Student: The target is formiminoglutamase from Vibrionaceae: MLYRDDDQLTYAQLPTRVEELTDFIAECDYLYLTIDLDVFPAAVAPGVSAPAARGVPLDIIEALLIPIVEASASDGEKKLLVFDIAEYNPRFDIDNQTARVAARLAWWVARRMR

The starting binder is: RRLYVEQLDDGGFFVIRSDDGDFELAVEVESDDDDGDDLTIRFTPLAPDEDESEEDEEMFARALLRALELANQ

Backbone model:
């Protein structure tokens, strides 16, 4: 039910956002994660059809991913079952810049799902 | 260790795995709609394995880029 715009995902607000996300995750049995590349500044991820004028910095997104990948159920199993990266448009990418951001995120998440 | 990609069909279905068998990730590349080239790349771990001491983000990036090239054929 929570929506946060890029001006609500600042470094000063990050601890509060992490707490809100952690509380939401606690209510879930399983998680499906989608990382929409449209969230990033155009300078970070140009390979999208609808780039954000401001966007959310990569390190803020990575900080928000930590509670998601670390969440475990009472039986010790991880709650995150599967994830995807959405909105990639190779037509607008530049020297695979966006594909490499996607690969970094996918590697970071996948190695932590175990 | 090294990572490599296996294509499982002629479409966008791949596995990225290590040569020691400790890392195995299914990768599915799908087109989001008919009027654009927007893609969704779905990742499913095939075995719960510890990703410890030594990993190479660059090797994974090369494997994923290869899968994306093959899916675009």

Tutor: Every structure and binding outcome here is a computed prediction, not a measurement.

Student: Do valine in place of Asp38, leucine in place of Arg42, glutamate in place of Ala47 and isoleucine in place of Leu65 make a better binder?

Tutor: Yes, by prediction, and this variant becomes the parent. Asp38 hydrogen-bonds to the target's Ser49 and Asn89 but sits near its negative Glu87. Valine gives up those bonds and rests against Glu87, plausibly relieving repulsion. The binder's Glu58 also gains a salt bridge to target Arg100, though no swap can be credited alone.

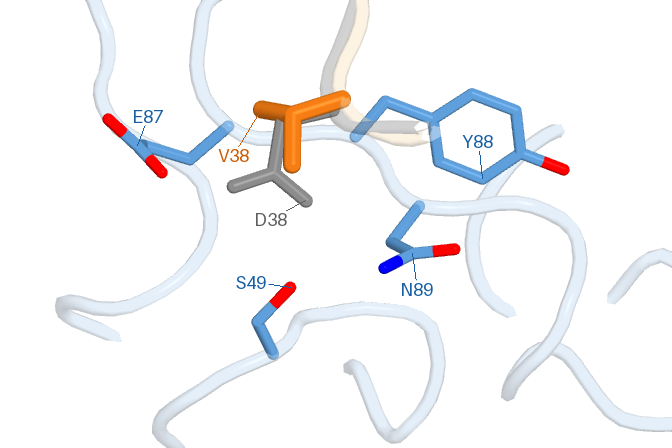
Valine in place of Asp38 near Ser49, Glu87 and Asn89, with the old side chain gray, the new orange and target residues blue. Only one of the repeated predictions is pictured each time, with dashes for its possible hydrogen bonds; the text follows the consensus of the predictions, so the two can differ.

Student: Do leucine in place of Asp37, tyrosine in place of Phe43 and tyrosine in place of Phe60 improve or worsen binding?

Tutor: They worsen predicted binding greatly, leaving no reliable placement. In the parent, Asp37 pairs with the target's Arg91, and both phenylalanines touch its Ala106 amid other nonpolar residues. Losing a charge pair or burying hydroxyls could be responsible.

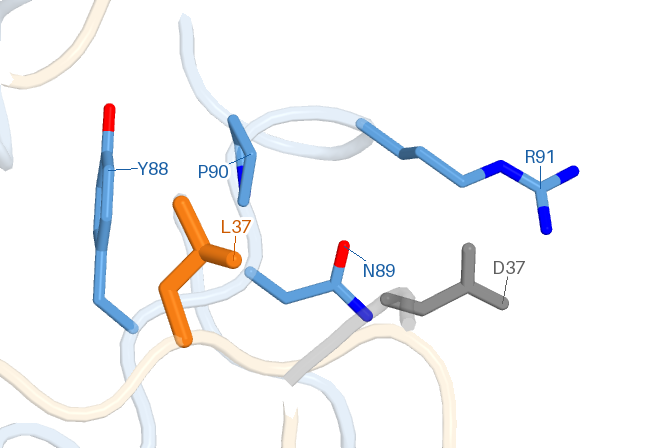
Leucine in place of Asp37, overlaid on the parent's pose near target Pro90 and Arg91.

Student: With glutamine in place of Leu42 and glycine in place of Asp51, does the binder attach better?

Tutor: No, about as before in the model, so the parent stays. Glutamine lies against target Asp84 as leucine does. Position 51 bonds to target Arg111 through its backbone, which glycine preserves.

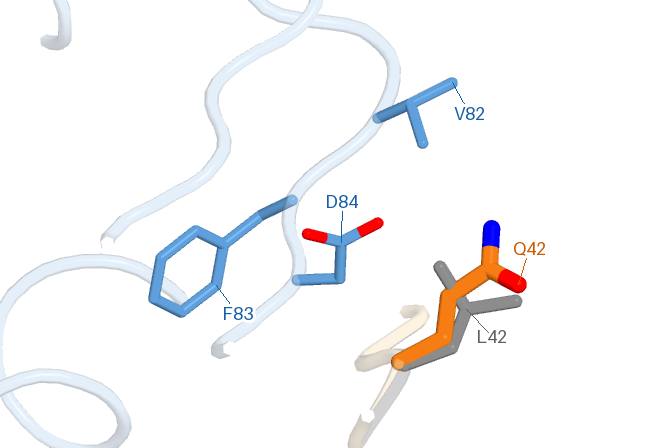
Glutamine in place of Leu42, beside target Val82 and Asp84.

Student: Does binding get worse or better with glycine in place of Glu52 and lysine in place of Glu58?

Tutor: Most likely neither, by prediction. Glu52 loses salt bridges to the target's Arg111 and Arg112, and Glu58 loses its bridge to Arg100. These pairs seem dispensable, perhaps because water competes for the charges.

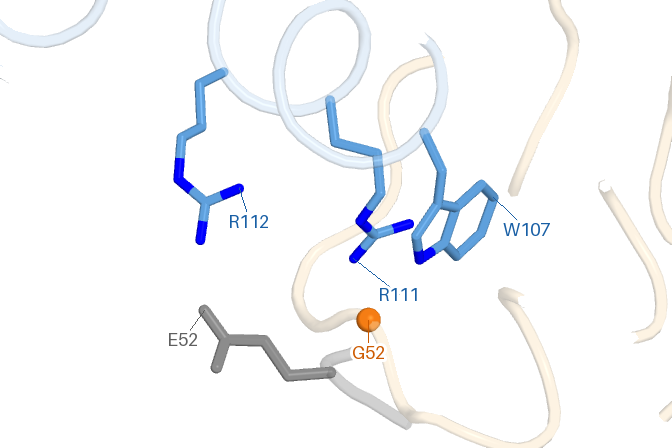
Glycine in place of Glu52, near target Trp107, Arg111 and Arg112.

Student: Do isoleucine in place of Phe23, leucine in place of Asp37, phenylalanine in place of Val38 and serine in place of Ile65 make a better binder?

Tutor: No, a far worse one is predicted, with no dependable pose. The parent's residues touch the target's Trp107, Arg91, Glu87 and Asn96, respectively. Leucine at 37 again accompanies a collapse, but never by itself.

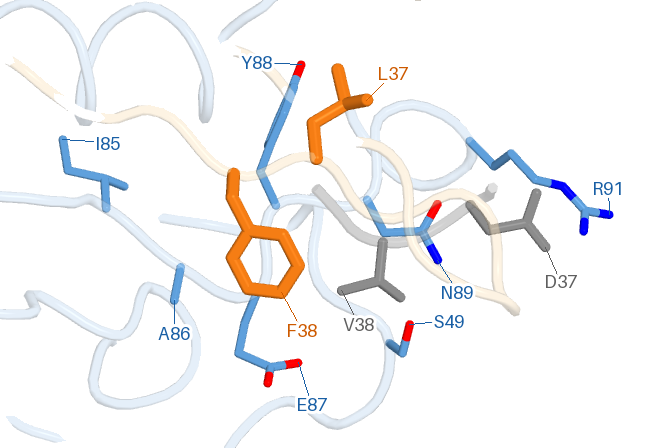
Leucine in place of Asp37 and phenylalanine in place of Val38, overlaid on the parent's pose near target Glu87 and Arg91.

Student: Do lysine in place of Arg1, glutamate in place of Leu3 and phenylalanine in place of Leu42 help or hurt?

Tutor: They hurt predicted binding badly. Phenylalanine still meets target Asp84, but the binder's Phe23 and Leu25 lose the target's Trp107 and Ala110. Leu3 has no steady target contact, so a charge on its strand may disturb the binder's own fold.

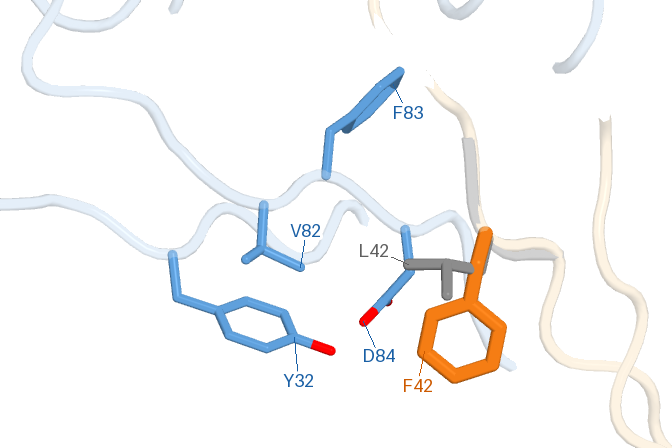
Phenylalanine in place of Leu42, near target Tyr32, Val82 and Asp84.

Student: After arginine in place of Asp32, isoleucine in place of Leu39, glutamate in place of Pro48 and valine in place of Phe60, does it attach better?

Tutor: No, far less well in the model, although a like-charge encounter with target Glu87 disappears. Isoleucine keeps the backbone bonds to target Glu87 and Tyr88 but loses Pro90. Valine reaches only Trp107, whereas Phe60 also covers the target's Ala103 and Ala106. Thinner nonpolar packing is a plausible cause.

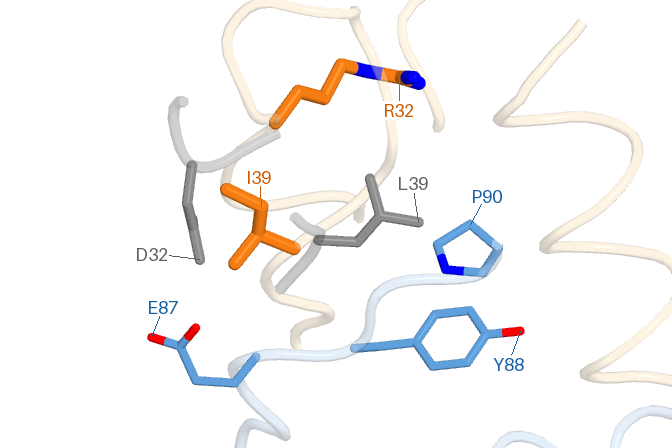
Isoleucine in place of Leu39 and arginine in place of Asp32, near target Glu87, Tyr88 and Pro90.

Student: Is binding worse or better with tyrosine in place of Asp37 and tyrosine in place of Glu57?

Tutor: Much worse, the prediction says. Salt bridges to the target's Arg91 and Arg104 vanish. Tyr37 now bonds through its backbone to target Glu87 and Tyr88, while the binder's Leu39 loses Glu87, suggesting that the strand pairing slips.

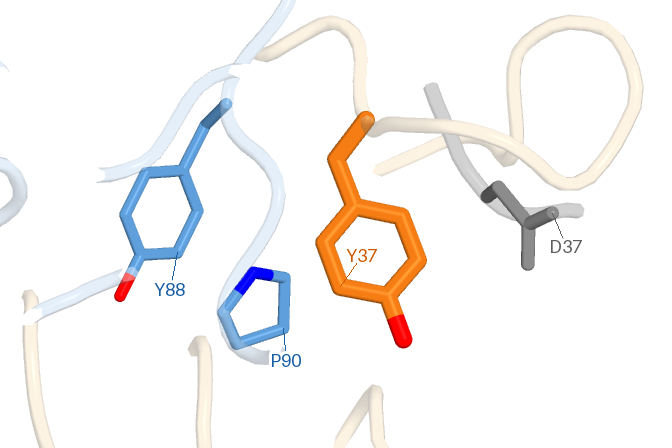
Tyrosine in place of Asp37 near target Tyr88 and Pro90, with the parent overlaid on the new pose.

Student: Do tyrosine in place of Phe43 and glutamate in place of Asp56 make a better binder?

Tutor: No, a far worse one in the model, and its pose shifts. Position 56 still touches target Trp107, but Tyr43 loses the backbone bond to target Phe83 and the packing against Phe83, Ile85 and Ala106. That nonpolar patch probably accommodates a hydroxyl poorly.

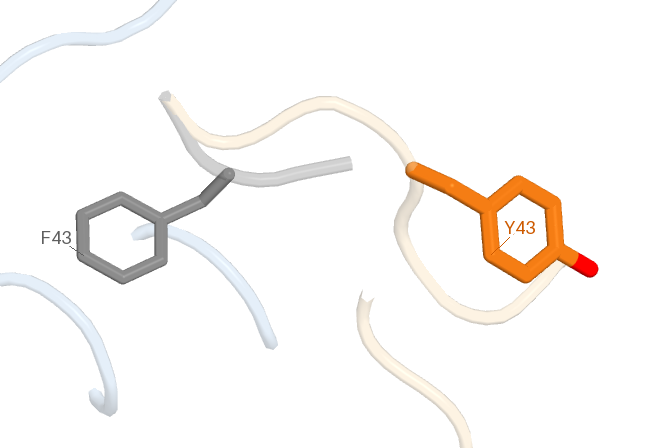
Tyrosine in place of Phe43, with the parent overlaid on the new pose and no target residue close enough to draw.

Student: Do tyrosine in place of Asp56 and serine in place of Ala61 improve or worsen binding?

Tutor: They worsen it, by prediction. Position 56 stays against target Trp107, and 61 still grazes target Arg100 and Ala103. The binder's Glu58 loses its salt bridge, but that loss was tolerated earlier, so the contacts leave this unexplained.

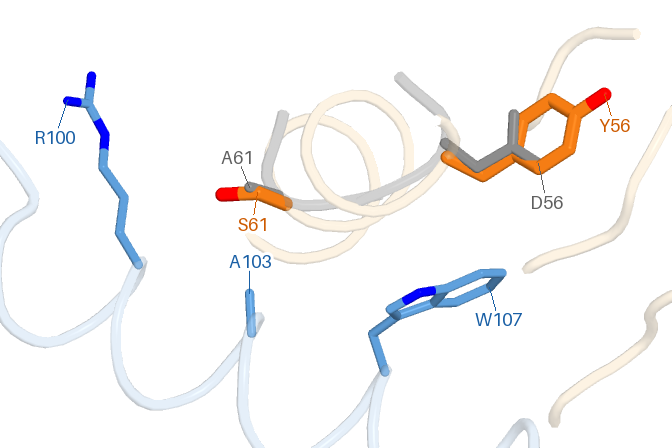
Tyrosine in place of Asp56 and serine in place of Ala61, near target Arg100, Ala103 and Trp107.

Student: With valine in place of Pro45, proline in place of Asp49 and phenylalanine in place of Leu64, does it attach better?

Tutor: Yes, it is predicted to, and this becomes the parent. The binder's loop position 49 trades a salt bridge with target Arg111 for packing against Trp107, Ala110 and Arg111, plus a backbone bond to Arg114. Val45 keeps target Met113 and exchanges Arg114 for Ala110, while Phe64 covers target Ala102 as well as Ala103. Together they probably bury more of the target's helix.

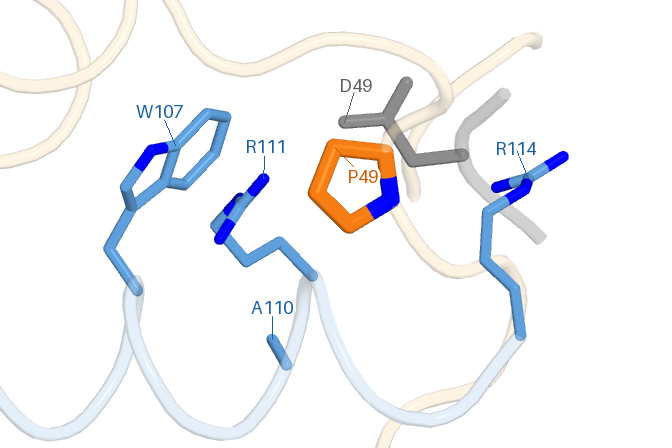
Proline in place of Asp49, near target Trp107, Ala110, Arg111 and Arg114.

Student: Does binding get worse or better with valine in place of Glu52 and alanine in place of Asp56?

Tutor: Better, the model suggests, so both swaps join the parent. Valine leans on target Arg111 without the salt bridge, and alanine stays against target Trp107. Uncharged groups may be easier to bury there. The gain comes even though the binder's Glu57 loses its bridge to target Arg104.

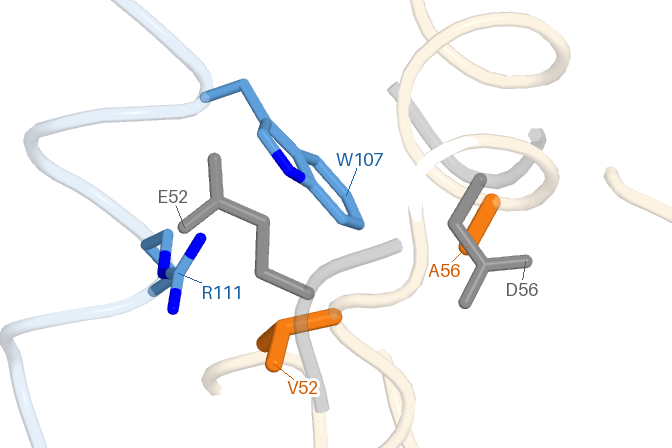
Valine in place of Glu52 and alanine in place of Asp56, beside target Trp107 and Arg111.

Student: Do methionine in place of Phe43, alanine in place of Val45 and tyrosine in place of Glu58 make a better binder?

Tutor: No, the prediction is far worse. Methionine keeps the ring's partners, but alanine loses target Ala110, as does the binder's Pro49, and tyrosine cannot hold target Arg100. Looser packing around Ala110 may contribute.

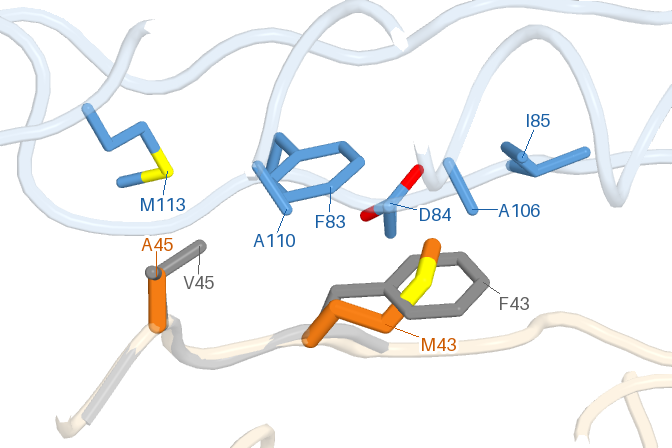
Methionine in place of Phe43 and alanine in place of Val45, near target Phe83, Ile85, Ala110 and Met113.

Student: Do isoleucine in place of Phe43 and threonine in place of Pro49 help or hurt?

Tutor: They hurt predicted binding. Isoleucine retains the target's Phe83, Ile85 and Ala106, though it may fill the space less well. Threonine keeps target Trp107 but loses Ala110 and Arg111, perhaps because the loop lacks proline's rigidity.

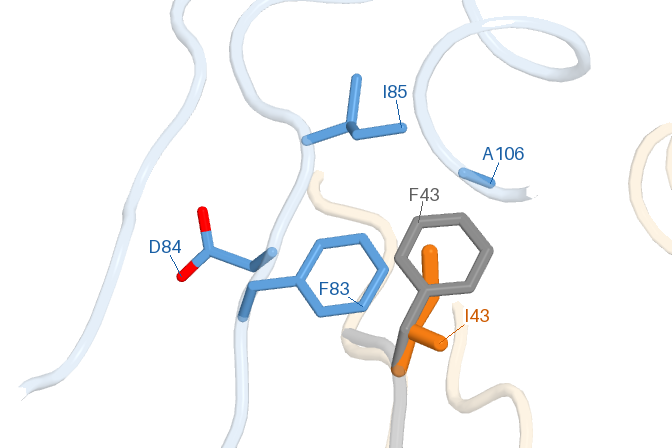
Isoleucine in place of Phe43, near target Phe83, Ile85 and Ala106.

Student: After leucine in place of Phe23, arginine in place of Leu42, serine in place of Pro49 and glutamine in place of Ala63, does it attach better?

Tutor: No, much less well in the model. Serine, like threonine, loses the target's Ala110 and Arg111, and arginine loses its Tyr32. Leu23 still touches target Trp107, and Gln63 makes no steady contact. The loop is again a suspect.

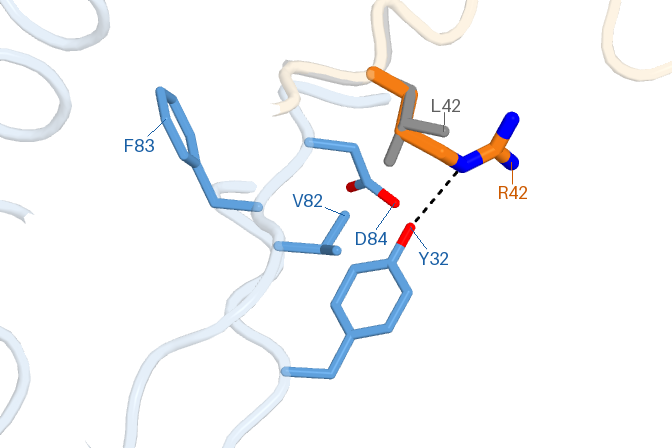
Arginine in place of Leu42, near target Tyr32, Val82 and Asp84.

Student: Is binding worse or better with glutamate in place of Asp37, isoleucine in place of Val52 and leucine in place of Phe64?

Tutor: Most likely neither, by prediction, so the parent stays. Glutamate forms a salt bridge with target Arg91, which this parent's aspartate only brushes. Isoleucine keeps target Arg111, and leucine keeps target Ala103 but loses Ala102. Small effects may cancel.

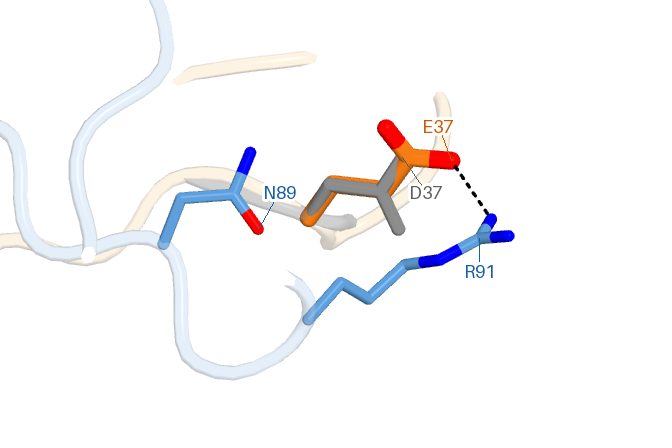
Glutamate in place of Asp37, near target Asn89 and Arg91.

Student: Which design comes out best?

Tutor: The parent carrying Val38, Leu42, Val45, Glu47, Pro49, Val52, Ala56, Phe64 and Ile65, which is predicted to bind far better than the starting binder: RRLYVEQLDDGGFFVIRSDDGDFELAVEVESDDDDGDVLTILFTVLEPPEDVSEEAEEMFARAFIRALELANQ

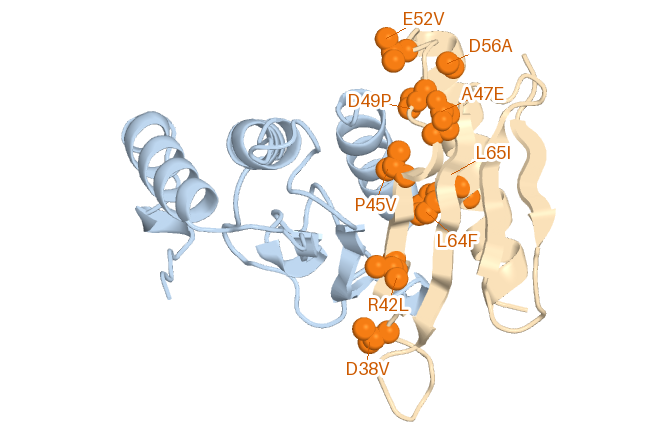
The final complex, target pale blue and binder pale orange, with side chains that differ from the start as orange spheres.

Student: What does this target want from a binder?

Tutor: The predictions favor a strand whose positions 39, 41 and 43 bond through the backbone to the target's stretch from Phe83 to Tyr88, alongside nonpolar cover for the target helix around Trp107. On the binder, that means phenylalanine at 43 and 60, valine at 45, proline at 49, and compact uncharged residues at 38, 52 and 56. Leucine or glutamine appears acceptable at 42, as does phenylalanine or leucine at 64.

Most swaps come in groups, so individual effects remain uncertain. Still, the predictions argue for keeping an acidic residue at 37 and avoiding tyrosine at 43, valine at 60, and serine or threonine at 49. Salt bridges to the target helix's arginines seem to matter less than close packing.